Target: DUF3572 domain-containing protein from Hyphomicrobiales (possibly a single domain of it).

Target sequence: MKGPRGMSPEAAEALAIQALSFLAEDSERLTRFFSVTGLDPAGIREASTAPGFLAGVLAYIASDEALATEFIAAASCSPDDIFRAHTALGGQPWEREIP

Starting antibody Fv, with heavy and light chains each numbered sequentially: VH: EVQLQQSGAELVKPGSSVKISCKTSGDSITNALINWVKQSHGKSLEWIGNINPRYGFLRYNQKFKGKATLTVDKSSSTAYIQLNSLTSEDSAVYYCARRDTSDSYDSSNSKIYWGQGTTLTVSS VL: DIVMTQSPASLSASVGDTVTITCRASEFIGNKLTWYQQKQGGSPQLLVYAASNLADAVPSRFSGSGSGTQFSLKINRLQPEDFGTYYCQHLSNSSWAFGGGTKLEIK

A model of the two together, with the target as the first chain:
Amino acid sequence: MKGPRGMSPEAAEALAIQALSFLAEDSERLTRFFSVTGLDPAGIREASTAPGFLAGVLAYIASDEALATEFIAAASCSPDDIFRAHTALGGQPWEREIP
Amino acid sequence: EVQLQQSGAELVKPGSSVKISCKTSGDSITNALINWVKQSHGKSLEWIGNINPRYGFLRYNQKFKGKATLTVDKSSSTAYIQLNSLTSEDSAVYYCARRDTSDSYDSSNSKIYWGQGTTLTVSS
Amino acid sequence: DIVMTQSPASLSASVGDTVTITCRASEFIGNKLTWYQQKQGGSPQLLVYAASNLADAVPSRFSGSGSGTQFSLKINRLQPEDFGTYYCQHLSNSSWAFGGGTKLEIK
Repeated sequence: MKGPRGMSPEAAEALAIQALSFLAEDSERLTRFFSVTGLDPAGIREASTAPGFLAGVLAYIASDEALATEFIAAASCSPDDIFRAHTALGGQPWEREIP
Repeated sequence: EVQLQQSGAELVKPGSSVKISCKTSGDSITNALINWVKQSHGKSLEWIGNINPRYGFLRYNQKFKGKATLTVDKSSSTAYIQLNSLTSEDSAVYYCARRDTSDSYDSSNSKIYWGQGTTLTVSS
Repeated sequence: DIVMTQSPASLSASVGDTVTITCRASEFIGNKLTWYQQKQGGSPQLLVYAASNLADAVPSRFSGSGSGTQFSLKINRLQPEDFGTYYCQHLSNSSWAFGGGTKLEIK
């Protein structure tokens, strides 16, 4: 079992899929996701086949403090789990946040 | 002001690969969608695809899947297009173009900023 | 897949003339149409966005009109600097579609 500093690729993928389900279960969350990311319903199925899609979903969740807090509660995870999963899926290091 | 500076002209042999860069300045690349456009000599503009630098989401025109790979390096504010297995049909001017992201699903009113273009010539 | 059909493909006119270029979308696009001017050796330059709004610093002799599937770019009192190629574009988040272009030659 991985220590608290690392996350297996399988666990990271599972968390990212939970994040995607979390976004999809609420129409306002999903609408905002499309608006902010520049994806749309017509294009998301194709985008989801690209490498890095799941890391992108986690980066989106992490970019909004209120959204991340809601997801953490829903998934019974920690803020560090989101970061670890993003890293395990090959995500780029966090850039400067937009206020 | 937002500005996009592309790498210089390329002359390459068939079968090789090339990577064209597009460096942005004036605003964070993470506030944008970076699009790539091909223009063959004397012909219209063709959309290749786009990348969201903040989150890494990708879209490709089906015609260019397998031909083009879009990437971004946020630390250098630079977007890239890699073109593989080059043939003479890939000879064209390639543009990067930036559209800002917004709170609106419909972004038809967003400004588009264009790079100066990069000429690619594929010749024996 | 939205196809933009632009006409005419080429056009010759004299300084002082008024010209009109048209663009037809294969399906309803509302006002999501952009016009560009491209001079030889240069990148596309924005003229009109959202079908009818003039971009900054564009002379008032340019105007865009239309909605739905039929759109026009009109140039009044043609000047020598107006020669070049004009493109229409349907703009969306997911994809971009360009018209075939209109080459405007000044006599």

All structures and binding changes here are predictions from a computational model, not measurements.

## Step 1: heavy N52H and D103W

Q: Is the variant with heavy N52H and D103W predicted to be the better binder?

A: No, it is predicted to be far worse. In the starting design, heavy Asn52 in CDR-H2 hydrogen-bonds to the backbone of target Thr37, and the backbone of heavy Asp103 in CDR-H3 bonds to target Ser35. The variant cannot be placed reliably on the target. Either new ring might crowd these close contacts, but their effects cannot be separated.

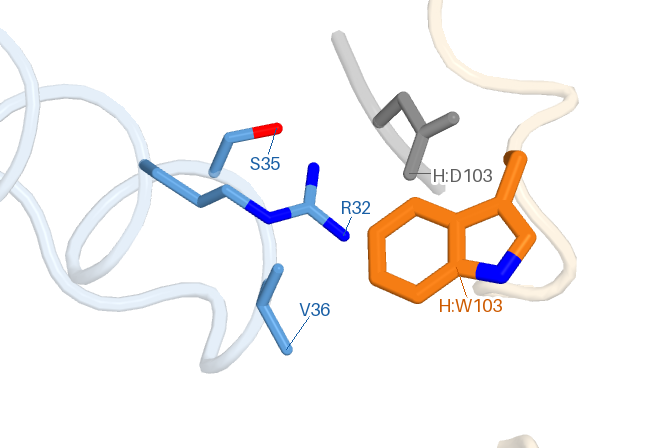
Overlay of heavy D103W near target Arg32, Ser35 and Val36, with the old side chain gray, the new one orange and target residues blue. Here and below, any dashes link polar atoms that lie close in one sampled model; only those that persist from model to model count as bonds in the text.

## Step 2: heavy L33K and F57L

Q: What happens to binding if I introduce heavy L33K and F57L?

A: Predicted binding drops sharply. Heavy Leu33 in CDR-H1 only grazes target Thr37 and Gly38, whereas heavy Phe57 in CDR-H2 nestles among target Phe33, Thr37, Leu39, Phe53, Gly56 and Val57. No dependable binding arrangement emerges for the variant. Leucine may underfill this largely hydrophobic pocket, though the added lysine could also be responsible.

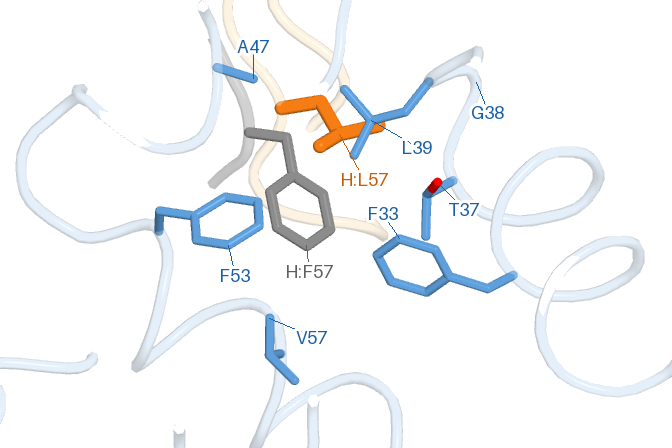
Overlay of heavy F57L among target Phe33, Leu39, Phe53 and Val57.

## Step 3: heavy F57K

Q: Should I expect heavy F57K to boost binding?

A: No, expect a steep decline. Without the heavy Phe57 ring against target Phe33, Leu39 and Phe53, the model finds no convincing complex. Lysine is flexible and charged, and burying it among nonpolar side chains probably costs hydration with little in return.

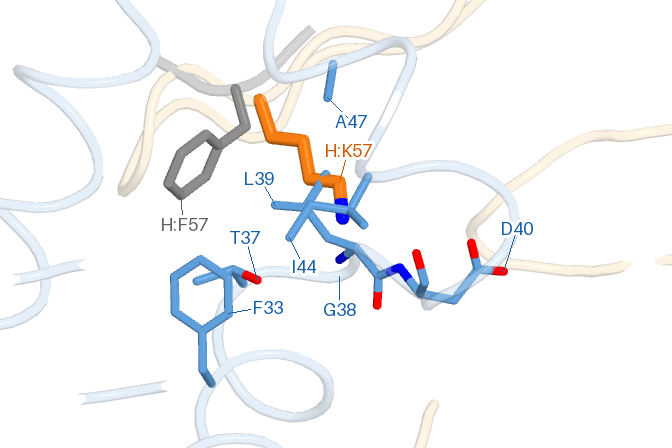
Overlay of heavy F57K near target Phe33, Thr37 and Leu39.

## Step 4: heavy F57G

Q: Is heavy F57G predicted to make a better binder?

A: No, the prediction is much worse. Glycine has no side chain to offer the pocket that heavy Phe57 fills, and the antibody's placement becomes uncertain. Since this mutation adds no charge, losing the ring's hydrophobic packing is a plausible cause common to both single substitutions.

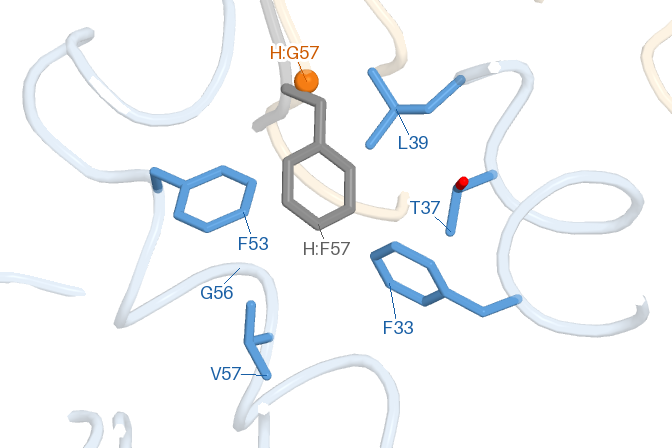
Overlay of heavy F57G beside target Phe33, Leu39, Phe53 and Val57.

## Step 5: heavy Y55R

Q: If I introduce heavy Y55R, what happens to binding?

A: Binding is predicted to fall substantially. Heavy Tyr55 in CDR-H2 rests against target Val36, Thr37, Ala59 and Tyr60 and hydrogen-bonds to target Ser63. The arginine variant yields no trustworthy complex. Arginine can donate hydrogen bonds, but its charged tip seems a poor match for this mostly nonpolar patch.

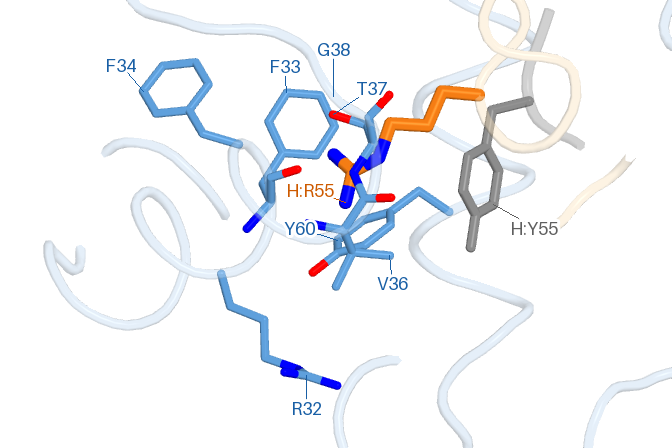
Overlay of heavy Y55R near target Val36, Thr37 and Tyr60.

## Step 6: heavy Y55D

Q: Should I expect a boost from heavy Y55D?

A: No, expect a large decline. Aspartate is too short to cover the target surface that heavy Tyr55 spans, from Val36 to Tyr60, and again no reliable complex forms in the model. Both signs of charge fare badly, suggesting that the patch prefers an uncharged ring.

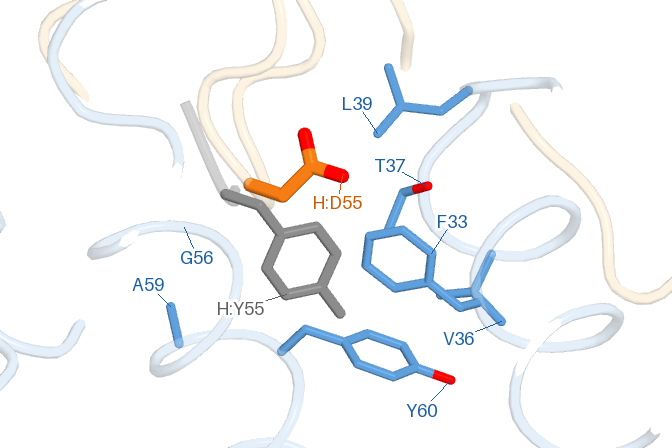
Overlay of heavy Y55D near target Val36, Thr37, Ala59 and Tyr60.

## Step 7: heavy L33P and Y55N

Q: Is the variant with heavy L33P and Y55N predicted to bind better?

A: No, it is predicted to bind far worse, and its position on the target is unresolved. Asparagine is neutral but lacks the broad face that heavy Tyr55 presents to target Ala59 and Tyr60. Proline at heavy 33, near target Thr37 and Gly38, could also distort the backbone, so neither mutation can be singled out.

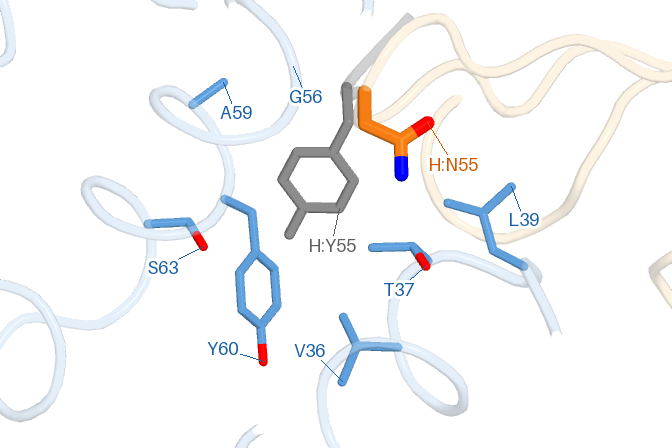
Overlay of heavy Y55N near target Val36, Ala59, Tyr60 and Ser63.

## Step 8: heavy Y55F

Q: What does introducing heavy Y55F do to binding?

A: Predicted binding increases, and this variant becomes the working design. Heavy Phe55 keeps the packing against target Val36, Thr37, Ala59 and Tyr60, and now touches target Ser63 without a hydrogen bond. Elsewhere, heavy Thr101 gains a bond to the target Val36 backbone, while heavy Tyr105 loses contact with target Asp40. The ring appears to be what matters, and the hydroxyl's bond may not repay the cost of shedding water.

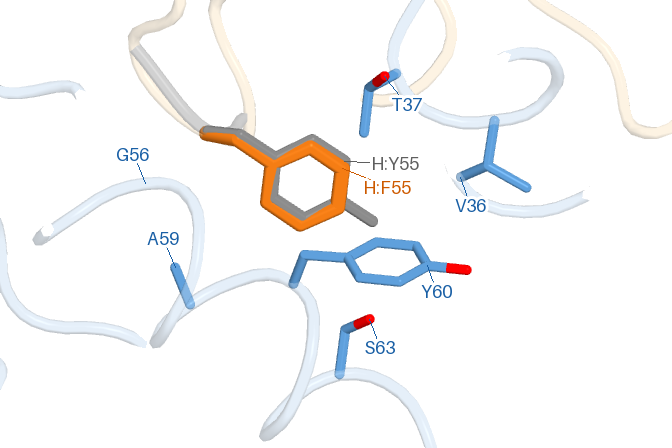
Heavy Y55F beside target Val36, Thr37, Ala59, Tyr60 and Ser63.

## Step 9: heavy R59Y and light S92H

Q: Should I expect heavy R59Y with light S92H to boost binding?

A: Yes, a boost is predicted, and both mutations join the working design. In CDR-H2, heavy Arg59 lies against target Gly43 and Ala47, while its tyrosine replacement contacts target Gly43 and Glu46. In CDR-L3, light Ser92 skims target Asp40, whereas His92 has no persistent contact. Light Asn93 also loses its packing on target Gly38. A flat ring may suit the helix surface that target Gly43 leaves exposed, but the gain belongs to the pair.

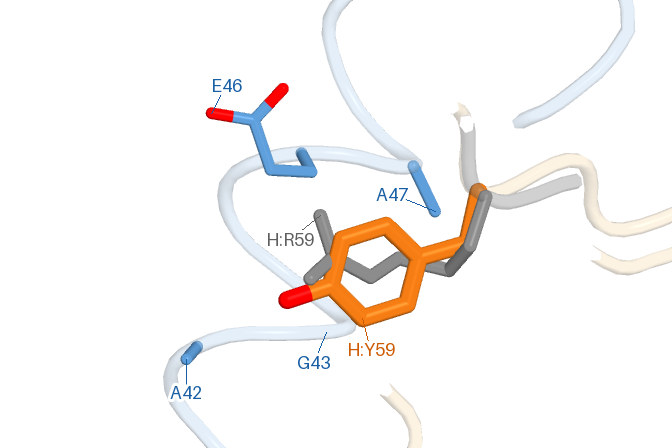
Heavy R59Y beside target Gly43, Glu46 and Ala47.

## Step 10: heavy N52L

Q: Is the heavy N52L variant predicted to be the better binder?

A: No, it is predicted to be much weaker. Leucine touches target Thr37 but cannot reproduce heavy Asn52's hydrogen bond to that residue's backbone. The antibody shifts, and heavy Phe57, Leu58 and Tyr59 pick up target Trp94, Pro93 and Arg96, respectively. Meanwhile heavy Leu33 loses target Gly38, heavy Phe55 loses target Ser63, and heavy Phe57 loses target Phe33. The small amide probably helps hold the neighboring rings in register.

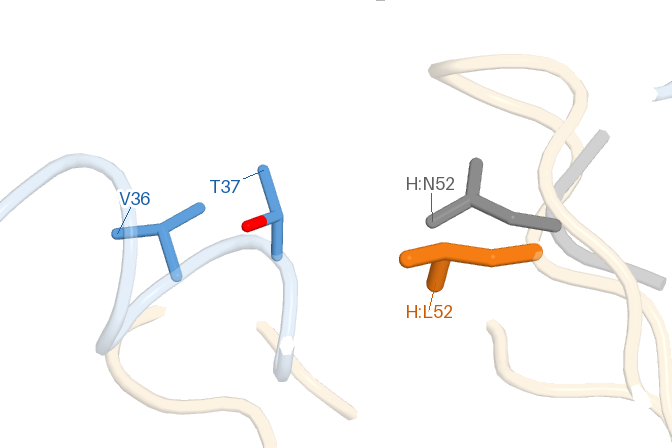
Overlay of heavy N52L beside target Val36 and Thr37.

## Step 11: heavy L33F and N52I

Q: What happens to binding with heavy L33F and N52I?

A: Binding is predicted to decrease greatly, with no clear placement for the antibody. Heavy Leu33 sits against target Gly38 in the working design, where phenylalanine may be too bulky. Isoleucine, like leucine, removes heavy Asn52's bond to the target Thr37 backbone. That loss fits step 10, although this pair does not isolate it.

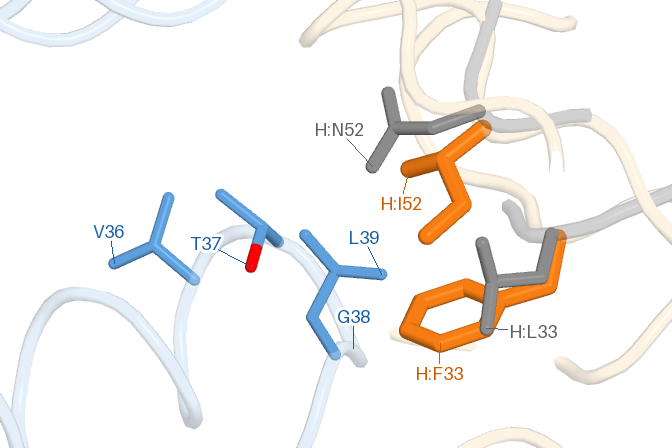
Overlay of heavy L33F and N52I near target Val36, Thr37, Gly38 and Leu39.

## Step 12: heavy S102I

Q: Should I expect heavy S102I to improve binding?

A: Yes, a boost is expected, and the mutation enters the working design. Heavy Ser102 in CDR-H3 by now only brushes target Ser35, and isoleucine makes no lasting target contact. Heavy Arg99, however, gains a hydrogen bond to the target Ser35 backbone. Direct contacts do not explain the gain, but the branched side chain may favor a more suitable loop shape.

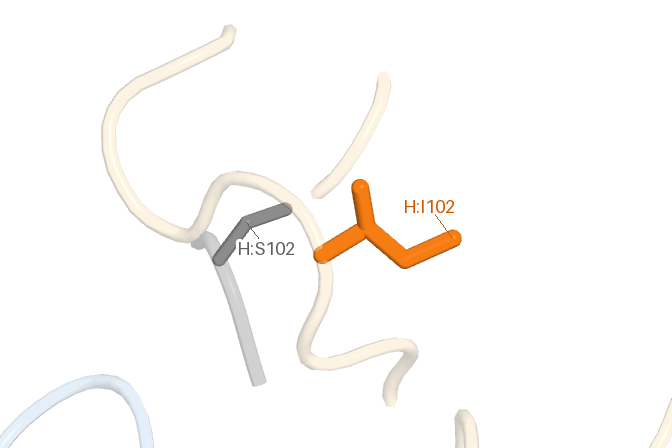
Overlay of heavy S102I, with no target residue close enough to draw.

## Step 13: heavy Y59R and Y105S

Q: Is the variant with heavy Y59R and Y105S predicted to come out ahead?

A: No, it is predicted to be far worse. In the current working design, heavy Tyr59 lies against target Leu39, Asp40 and Gly43 and hydrogen-bonds to Asp40. Arginine keeps the Gly43 contact and forms a salt bridge with Asp40, but gives up Leu39. In CDR-H3, heavy Tyr105 leans on target Arg32, while serine makes no stable contact. The salt bridge seemingly cannot offset losing both rings, though each mutation's share is unknown.

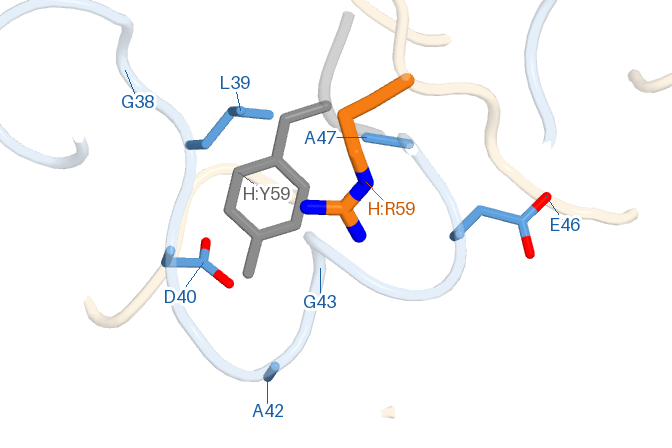
Heavy Y59R beside target Leu39, Asp40 and Gly43.

## Step 14: heavy R54L

Q: How does binding respond if I introduce heavy R54L?

A: Predicted binding decreases sharply. Heavy Arg54 in CDR-H2 has only a glancing contact with target Ser63, yet the leucine variant gives no credible complex. So light a contact does not explain the loss. Arginine might support the loop's shape or complement the target's net negative charge.

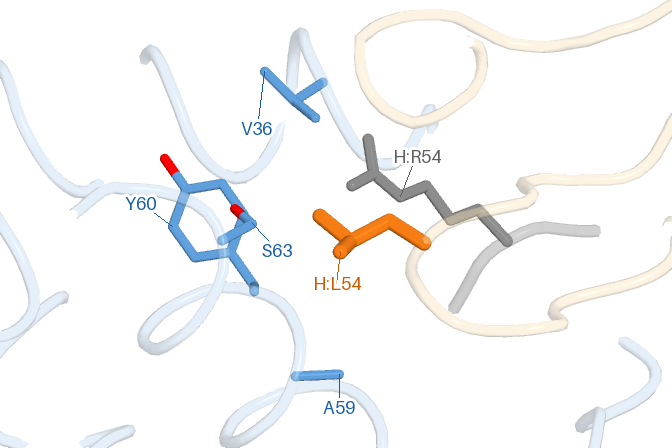
Heavy R54L near target Val36, Ala59, Tyr60 and Ser63.

## Step 15: heavy N50F

Q: Should I expect heavy N50F to boost binding?

A: No, expect little change, so the working design keeps heavy Asn50. This CDR-H2 residue touches target Gly38 and hydrogen-bonds to its backbone, whereas phenylalanine meets target Leu39. As the antibody shifts, heavy Phe55 gains contact with target Val36 and Thr37, and heavy Tyr59 with target Glu46. Heavy Asn52 loses its bond to the target Val36 backbone and its packing on Thr37, and heavy Tyr59 loses its bond to target Asp40. New packing appears roughly to balance lost hydrogen bonds.

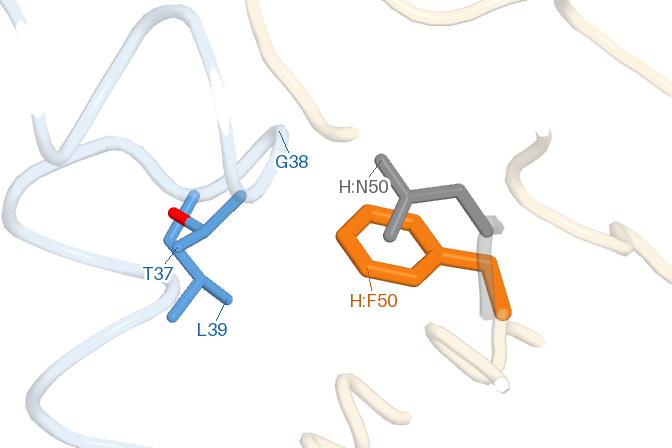
Heavy N50F beside target Thr37, Gly38 and Leu39.

## What the predictions favor

The best design comes from step 12 and carries heavy Y55F, R59Y and S102I with light S92H. It is predicted to bind far better than the start, and its interface is modelled with confidence.

Final sequence: VH: EVQLQQSGAELVKPGSSVKISCKTSGDSITNALINWVKQSHGKSLEWIGNINPRFGFLYYNQKFKGKATLTVDKSSSTAYIQLNSLTSEDSAVYYCARRDTIDSYDSSNSKIYWGQGTTLTVSS VL: DIVMTQSPASLSASVGDTVTITCRASEFIGNKLTWYQQKQGGSPQLLVYAASNLADAVPSRFSGSGSGTQFSLKINRLQPEDFGTYYCQHLHNSSWAFGGGTKLEIK

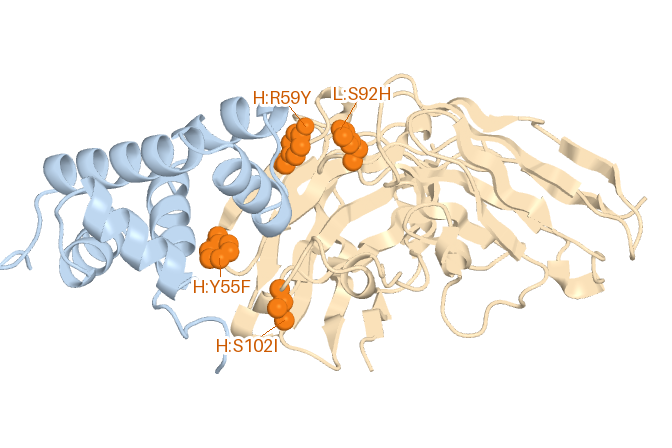
The final complex, with the target pale blue, the binder pale orange and side chains that differ from the start as orange spheres.

The predictions favor an interface centered on CDR-H2, with hydrophobic rings on the target's helices. Heavy Phe57 fills the pocket around target Phe33, Leu39, Phe53 and Val57. Heavy 55 covers target Ala59, Tyr60 and Ser63, where phenylalanine is preferred to tyrosine. Heavy Tyr59 offers both packing and a hydrogen bond around target Leu39 and Asp40, and heavy Tyr105 meets target Arg32, though both are tested only in paired mutations.

The target backbone from Ser35 to Leu39 appears to want polar partners, supplied by heavy Arg99, Asn52 and Asn50 and light Ser94. Of the two asparagines, the predictions favor keeping Asn52, while heavy 50 tolerates phenylalanine. At the edges, light Ser95 bonds to target Asp40, and heavy Lys65 in the framework forms a salt bridge with target Glu46.

The modelled results argue against charged or small side chains at heavy 55 and 57, and against a hydrophobic replacement for heavy Asn52. They also favor keeping heavy Arg54 and Ile102, which matter despite making little or no contact with the target.